Designing a minibinder for a DUF6884 domain-containing protein

The target is a DUF6884 domain-containing protein from Flavobacteriales.

Target sequence: MAKKVYVTYCSAEKSKETKDLPAIDRYESDRIDYVHALAKQDKARFMILSGKFGLLEPSTKIPYYDHLLKAFETNRLGKTVAKQLKQHKGISIVFHSHWIDKDMQVAPYIEVMTDACELAKIPFELMILDEEVSL

Starting binder sequence: QIRFKGKNARKRILRSIEIAKEYGGKLLREVAYRVGKSVGVSPEKVEKYKKMSVEEIEKELYKLLEEHFPEELQ

The predicted pose of the binder on its target:
Amino acid sequence: MAKKVYVTYCSAEKSKETKDLPAIDRYESDRIDYVHALAKQDKARFMILSGKFGLLEPSTKIPYYDHLLKAFETNRLGKTVAKQLKQHKGISIVFHSHWIDKDMQVAPYIEVMTDACELAKIPFELMILDEEVSL
Amino acid sequence: QIRFKGKNARKRILRSIEIAKEYGGKLLREVAYRVGKSVGVSPEKVEKYKKMSVEEIEKELYKLLEEHFPEELQ
């Protein structure tokens, strides 16, 4: 039975601390904190998808950086993430994200995760954090 | 999970298509998967959307859109 790994994308808002910080402390995001807590509740492993560094453990120390993931970068980053994923046996990914009509800048992150899981032959599920809209 | 329903569903689907195409079209598979689930396409068929080419899935997505979310008449 595959072990679920909860993943969410990084944030533009970051601590300005000059020394390297654990990824979970570098990024300043209620979304990241929420998904981290959800992973703990469900006893799932948790990782953060960085537009610069690929998949990060929450404890991995990273420097301050300012990089917006662009569409032309997704192929290279997807291959990097696929190599990282292949180091884990028997996992599946649950990527937590907003839907693209709420924030179009998440689109390349979803593409990276989808491509990486396809290349690594790892089951992928996209979990949308947005409220269900009924009109 | 996202469900496309109500009077704004067509607009949300069209916006999602626009964004997916701006980023190269691969995300059209995910749009189609979620539209298909919303309108009751069988689980087996929606899973096949993930393997379709961008060109094929675009056609399927517009078919679903026009069948289930036609433009409102005045």

All structures and binding effects here are computed rather than measured, and they could be mistaken.

Candidate 1. Q: Is the variant with p.Ile19Val and p.Tyr23His predicted to be a better binder than the starting design? A: No, it is predicted to be worse, and both changes are dropped. In the binder's first helix, Val19 keeps isoleucine's contacts with target Ile100 and Met104. In the following loop, Tyr23 lies against target Ala71, Met104, Ala107 and Pro108, while histidine reaches only the last two. The smaller, more polar ring may cover this nonpolar patch less well, though the changes are not tested separately.

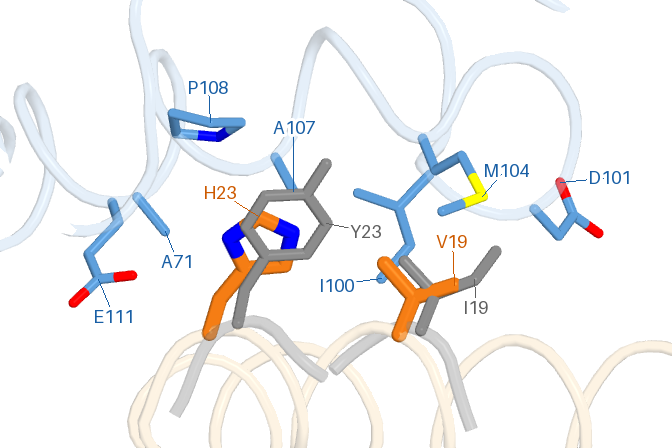
Binder changes p.Ile19Val and p.Tyr23His near target Ile100, Met104, Ala107 and Pro108, with old side chains gray, new ones orange and target residues blue. The close-ups each come from a single predicted structure, whose polar contacts are dashed; some don't hold up in repeat predictions, and the text doesn't count them.

Candidate 2. Q: Does p.Gly6Met lose or gain affinity relative to the starting design? A: It is predicted to lose affinity and is set aside. Neither residue at this binder loop position makes steady contact with the target. However, binder Ile2 loses its packing on target Trp99 and Ile128, and binder Arg34 loses a hydrogen bond to the backbone of target Leu126. Glycine's flexibility may help the loop position its neighbours.

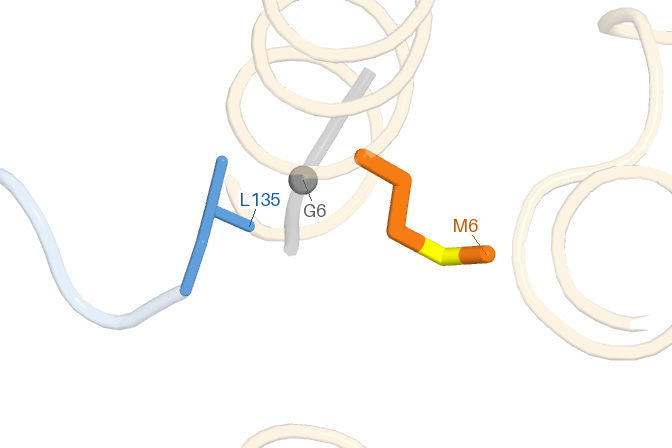
Binder change p.Gly6Met, shown with target Leu135.

Candidate 3. Q: Does p.Ser16Met impair binding to the target? A: Yes, predicted binding is severely impaired, so serine stays. Ser16, in the binder's first helix, hydrogen-bonds to target Trp99. Methionine has no hydroxyl to make that bond, and the variant has no reliable modelled pose from which to read new contacts.

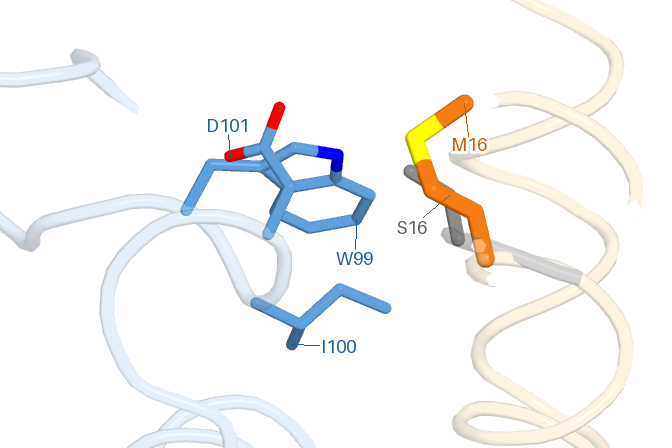
Binder change p.Ser16Met beside target Trp99, Ile100 and Asp101.

Candidate 4. Q: Does p.Leu27Lys leave the binder's affinity intact? A: No, predicted affinity drops sharply, and leucine is kept. From the binder's second helix, Leu27 rests against target Ala107 and Ile110. The lysine variant cannot be placed on the target with confidence, plausibly because a charge is costly to bury against these nonpolar residues.

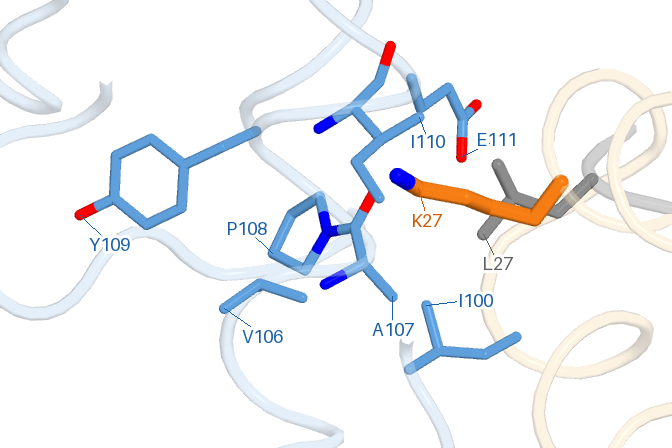
Binder change p.Leu27Lys laid onto the earlier design's pose, near target Ala107, Ile110 and Glu111.

Candidate 5. Q: Is p.Ser16Ala predicted to give the better binder? A: No, it is predicted to be far worse and is discarded. Again, no dependable pose emerges. Alanine is essentially serine without its hydroxyl, so extra bulk cannot be the cause, which suggests that the hydrogen bond to target Trp99 matters.

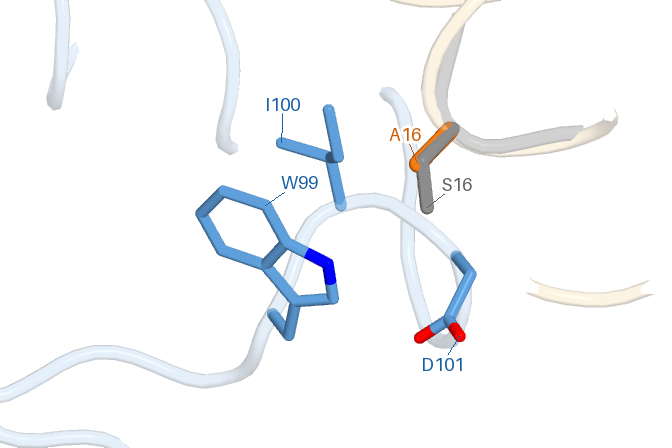
Binder change p.Ser16Ala with target Trp99, Ile100 and Asp101.

Candidate 6. Q: Does p.Arg34Gln lose or gain affinity against the starting design? A: It gains predicted affinity and becomes the best design so far. Arg34, in the binder's second helix, touches target Trp99, Leu126 and Ile128 and hydrogen-bonds to the Leu126 backbone. Glutamine keeps only the Trp99 contact, while binder Leu27 gains one with target Glu111. A neutral side chain may suit this hydrophobic spot, but the contacts alone do not explain the gain.

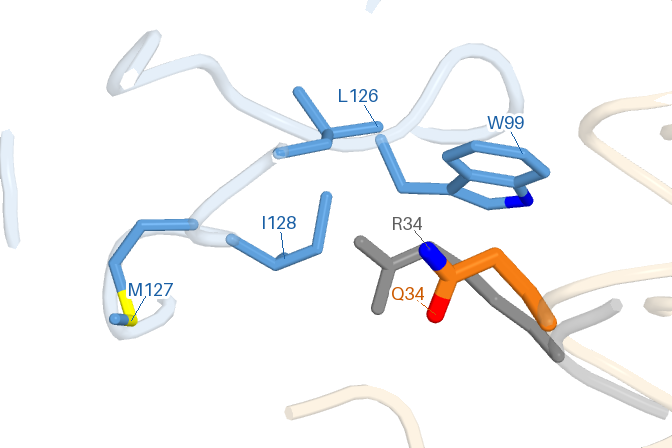
Binder change p.Arg34Gln near target Trp99, Leu126 and Ile128.

Candidate 7. Q: Does p.Leu27Ala impair binding, compared with the best design so far? A: Yes, predicted binding suffers greatly, and the change is dropped. Binder Leu27 packs against target Ala107, Ile110 and Glu111, whereas alanine only grazes Ala107. Binder Glu30 picks up a contact with target Ile110, apparently too little to compensate. Being nonpolar seems insufficient here without the size to fill the space.

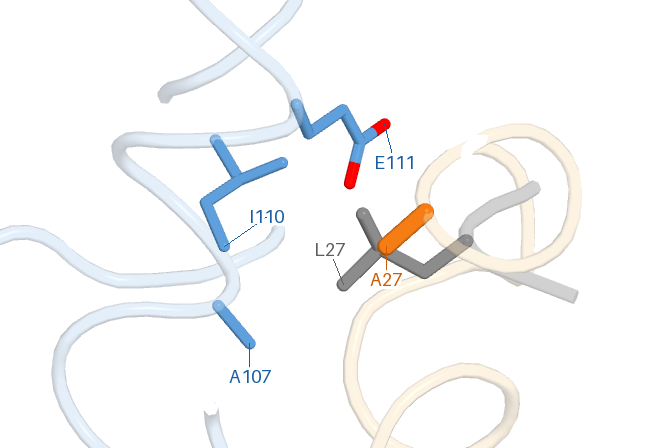
Binder change p.Leu27Ala facing target Ala107, Ile110 and Glu111.

Candidate 8. Q: Do p.Arg12Ser and p.Ala20Tyr together leave affinity intact? A: No, computed affinity falls steeply, and neither is kept. In the binder's first helix, Arg12 forms a salt bridge with target Asp101, and Ala20 just brushes target Ile100. Serine cannot form a salt bridge, and tyrosine may crowd the interface. The variant's pose is uncertain, and either change could be responsible.

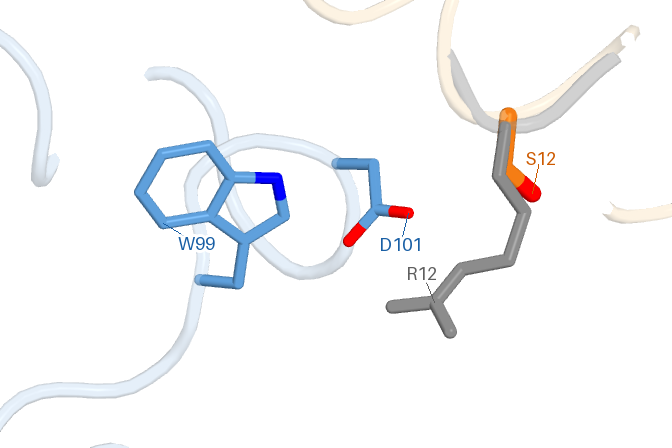
Binder change p.Arg12Ser laid onto the earlier design's pose, near target Trp99 and Asp101.

Candidate 9. Q: Is the p.Arg3Lys variant predicted to be the better binder? A: No, it is predicted to be comparable, so the best design so far stands. At this stage, neither arginine nor lysine at this binder loop position holds a lasting contact with the target, and the swap preserves the positive charge.

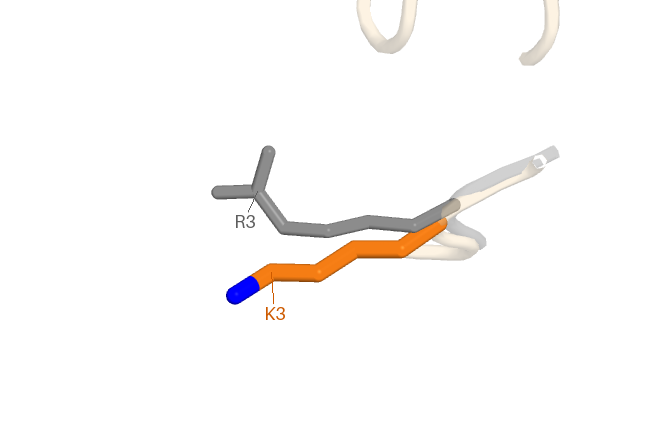
Binder change p.Arg3Lys, with no target residue close enough to be drawn.

Candidate 10. Q: Does combining p.Arg12Asn with p.Gln34Ser lose or gain affinity? A: It loses a great deal of predicted affinity and is not carried forward. Neutral asparagine cannot reproduce binder Arg12's salt bridge to target Asp101, and serine offers less surface than binder Gln34 to target Trp99. With no trustworthy pose and two changes at once, their effects cannot be separated.

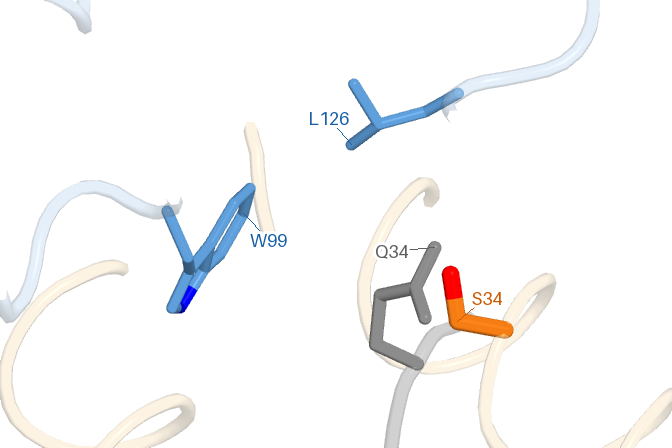
Binder change p.Gln34Ser near target Trp99 and Leu126.

Candidate 11. Q: Do p.Ser16Asn and p.Glu22Asp impair binding? A: Yes, predicted binding is much weaker, and both are discarded. Binder Asn16 retains serine's hydrogen bond to target Trp99 and adds one to Asp101, but loses the packing on Ile100. At the end of the same helix, shortening Glu22 removes a marginal contact with target Met104. Elsewhere, binder Arg3 gains a salt bridge to target Glu132, while binder Leu27 leaves target Glu111. These mixed shifts do not clearly account for so large a loss.

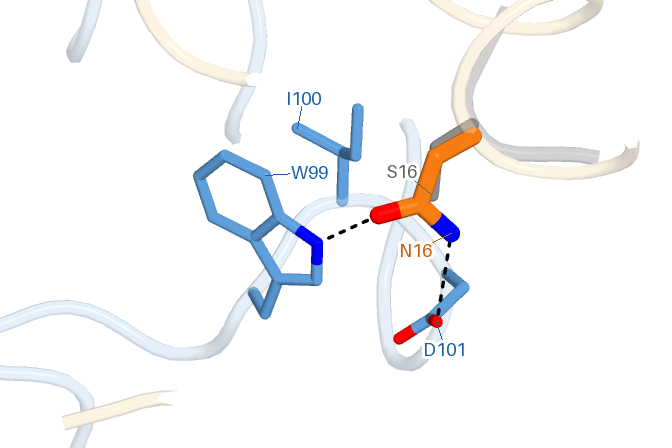
Binder change p.Ser16Asn among target Trp99, Ile100 and Asp101.

Candidate 12. Q: Is affinity left intact by p.Arg12Phe with p.Gln34Val? A: No, it is predicted to drop greatly, so neither change survives. Hydrophobic side chains replace the binder's salt bridge partner for target Asp101 and its glutamine against target Trp99, and no convincing pose results. Every candidate lacking Arg12 fares this way, which points to the salt bridge, although each also carries a second change.

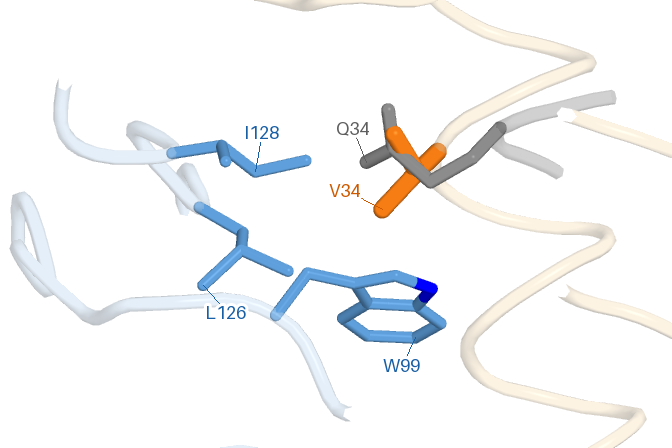
Binder change p.Gln34Val near target Trp99, Leu126 and Ile128.

Candidate 13. Q: Is p.Ser16Asp predicted to make a better binder? A: No, it is predicted to be worse, and serine remains. Aspartate preserves the hydrogen bond to target Trp99 and the packing on Trp99 and Ile100, but brings a negative charge close to target Asp101. Binder Arg3 now pairs with that Asp101, while binder Ile2 loses target Trp99 and Ile128. Charge repulsion may contribute, and keeping the hydrogen bond appears not to be enough.

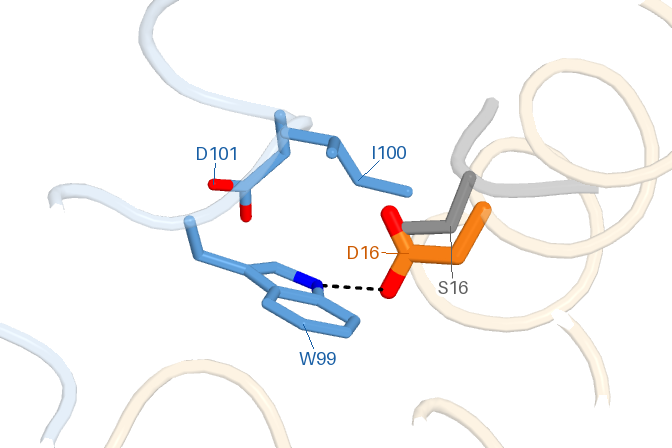
Binder change p.Ser16Asp next to target Trp99, Ile100 and Asp101.

Candidate 14. Q: Does the variant with p.Gln1Asn and p.Arg3Lys lose or gain affinity? A: It is predicted to gain, and both changes enter the best design so far. Gln1, at the binder's N-terminus, only skims target residues Glu125 to Ile128. The shorter asparagine packs against target Ile128 and hydrogen-bonds to its backbone, as an amide can along an exposed strand. Binder Lys3 makes no steady contact, and that change was neutral alone, so Asn1 is the likely source of the gain.

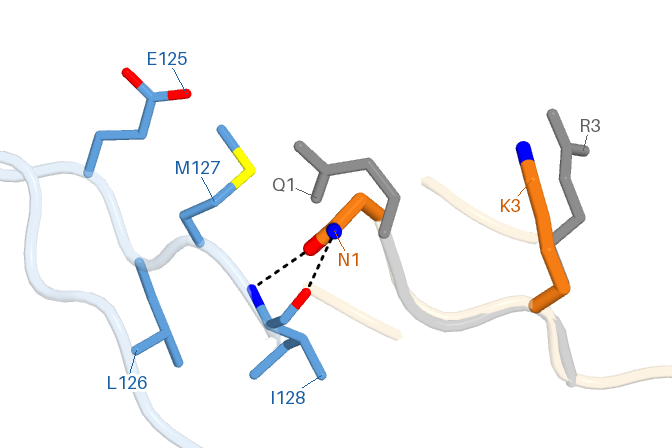
Binder changes p.Gln1Asn and p.Arg3Lys, with target Glu125, Leu126, Met127 and Ile128.

Candidate 15. Q: Does p.Lys26Asn impair binding? A: No, it improves predicted binding and is carried forward. Lys26, early in the binder's second helix, lies against target Glu111 and forms a salt bridge with Asp115. Asparagine instead packs on target Thr114 and hydrogen-bonds to Asp115 and Glu118. Nearby, the backbone of binder Gly24 bonds to target Glu111, and binder Tyr23 trades target Met104 for Thr74 and Glu111. The compact amide may let this region settle against the target helix, outweighing the lost salt bridge.

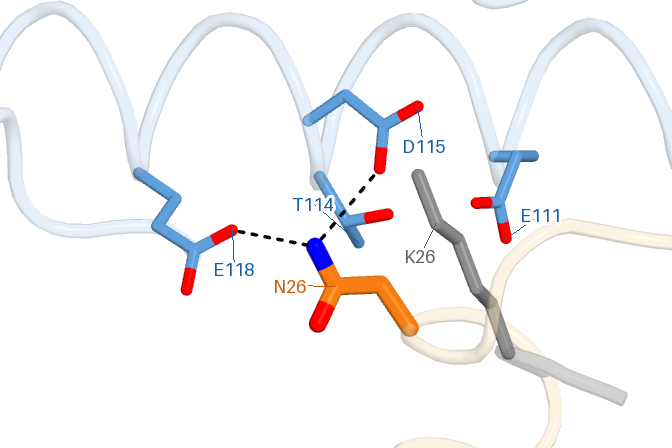
Binder change p.Lys26Asn facing target Glu111, Thr114, Asp115 and Glu118.

Candidate 16. Q: Do p.Ser16Trp and p.Tyr23Met leave affinity intact? A: No, predicted affinity drops, and both are set aside. Binder Trp16 touches target Trp99, Ile100 and Asp101 but lacks serine's hydrogen bond. Binder Met23 keeps tyrosine's contacts except for target Thr74. Binder Asn1 also lets go of target Ile128, while gains such as a salt bridge from binder Arg29 to target Glu118 apparently fall short. Neither change can be singled out, but a pose forms with tryptophan, so size alone seems not to govern position 16.

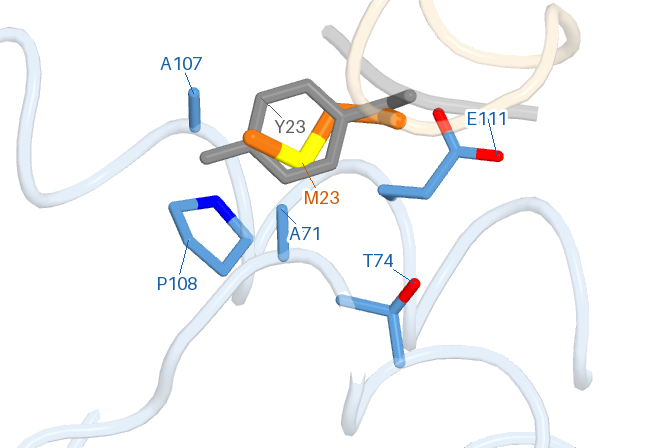
Binder change p.Tyr23Met near target Ala71, Thr74, Ala107, Pro108 and Glu111.

Candidate 17. Q: Is the p.Leu27Gln variant predicted to be the better binder? A: No, it is predicted to be far worse, and leucine stays. Glutamine still touches target Ala107 and Ile110 and adds a hydrogen bond to the Ala107 backbone, but loses leucine's packing on Ile100. Binder Tyr23, Gly24 and Asn26 also lose their links to target Thr74, Glu111 and Glu118, respectively. Taken with lysine and alanine, this suggests that the site needs both bulk and hydrophobicity.

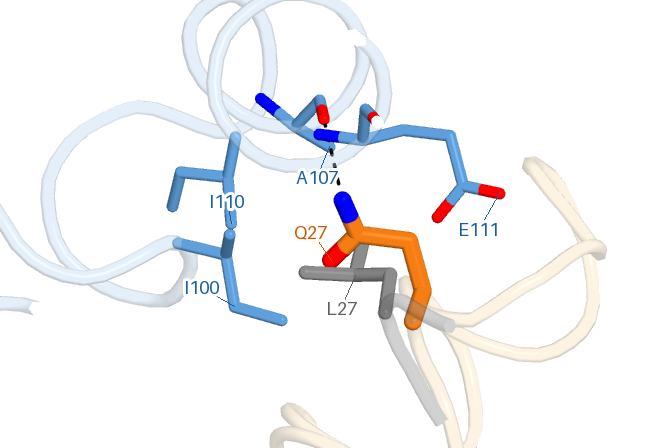
Binder change p.Leu27Gln among target Ile100, Ala107, Ile110 and Glu111.

The best design overall is candidate 15, which carries p.Gln1Asn, p.Arg3Lys, p.Lys26Asn and p.Arg34Gln. It is predicted to bind far better than the starting design, and its interface is modelled with confidence.

Final binder sequence: NIKFKGKNARKRILRSIEIAKEYGGNLLREVAYQVGKSVGVSPEKVEKYKKMSVEEIEKELYKLLEEHFPEELQ

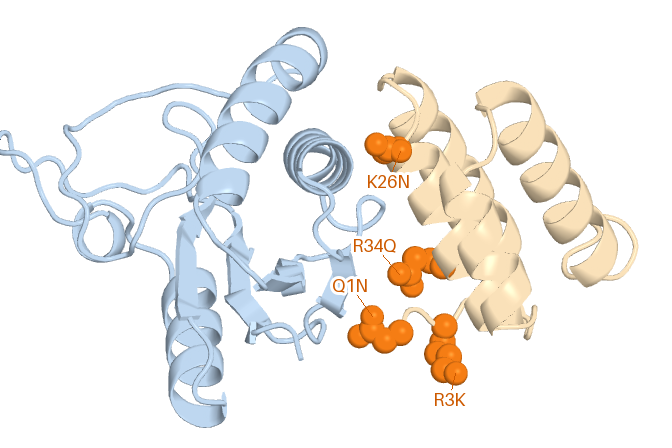
The whole final complex, with the target pale blue, the binder pale orange and the side chains that differ from the start as orange spheres.

For this target, the predictions favor a hydrophobic centre with well-placed polar contacts around it. Binder position 27 needs a sizeable nonpolar side chain, here leucine, against target Ile100, Ala107 and Ile110; small, polar and charged replacements all fare far worse. Binder Ile19 and Tyr23 extend that surface over target Met104, Ala71 and Pro108, though they are only changed in pairs. Target Trp99 is surrounded by binder Ile2, Ser16, Glu30, Val31 and Gln34. Serine, with its small, neutral hydrogen-bonding group, is preferred at position 16 over every alternative tried, and Arg12 appears worth keeping opposite target Asp101.

At the edges, the predictions favor neutral amides on the binder: Asn1 at the backbone of target Ile128, Asn26 at target Asp115 and Glu118, and Gln34 against target Trp99. Binder position 3 accepts either arginine or lysine. They argue against placing a negative charge beside target Asp101, replacing the binder's loop Gly6 with methionine, or trading the central hydrophobic packing for an extra hydrogen bond.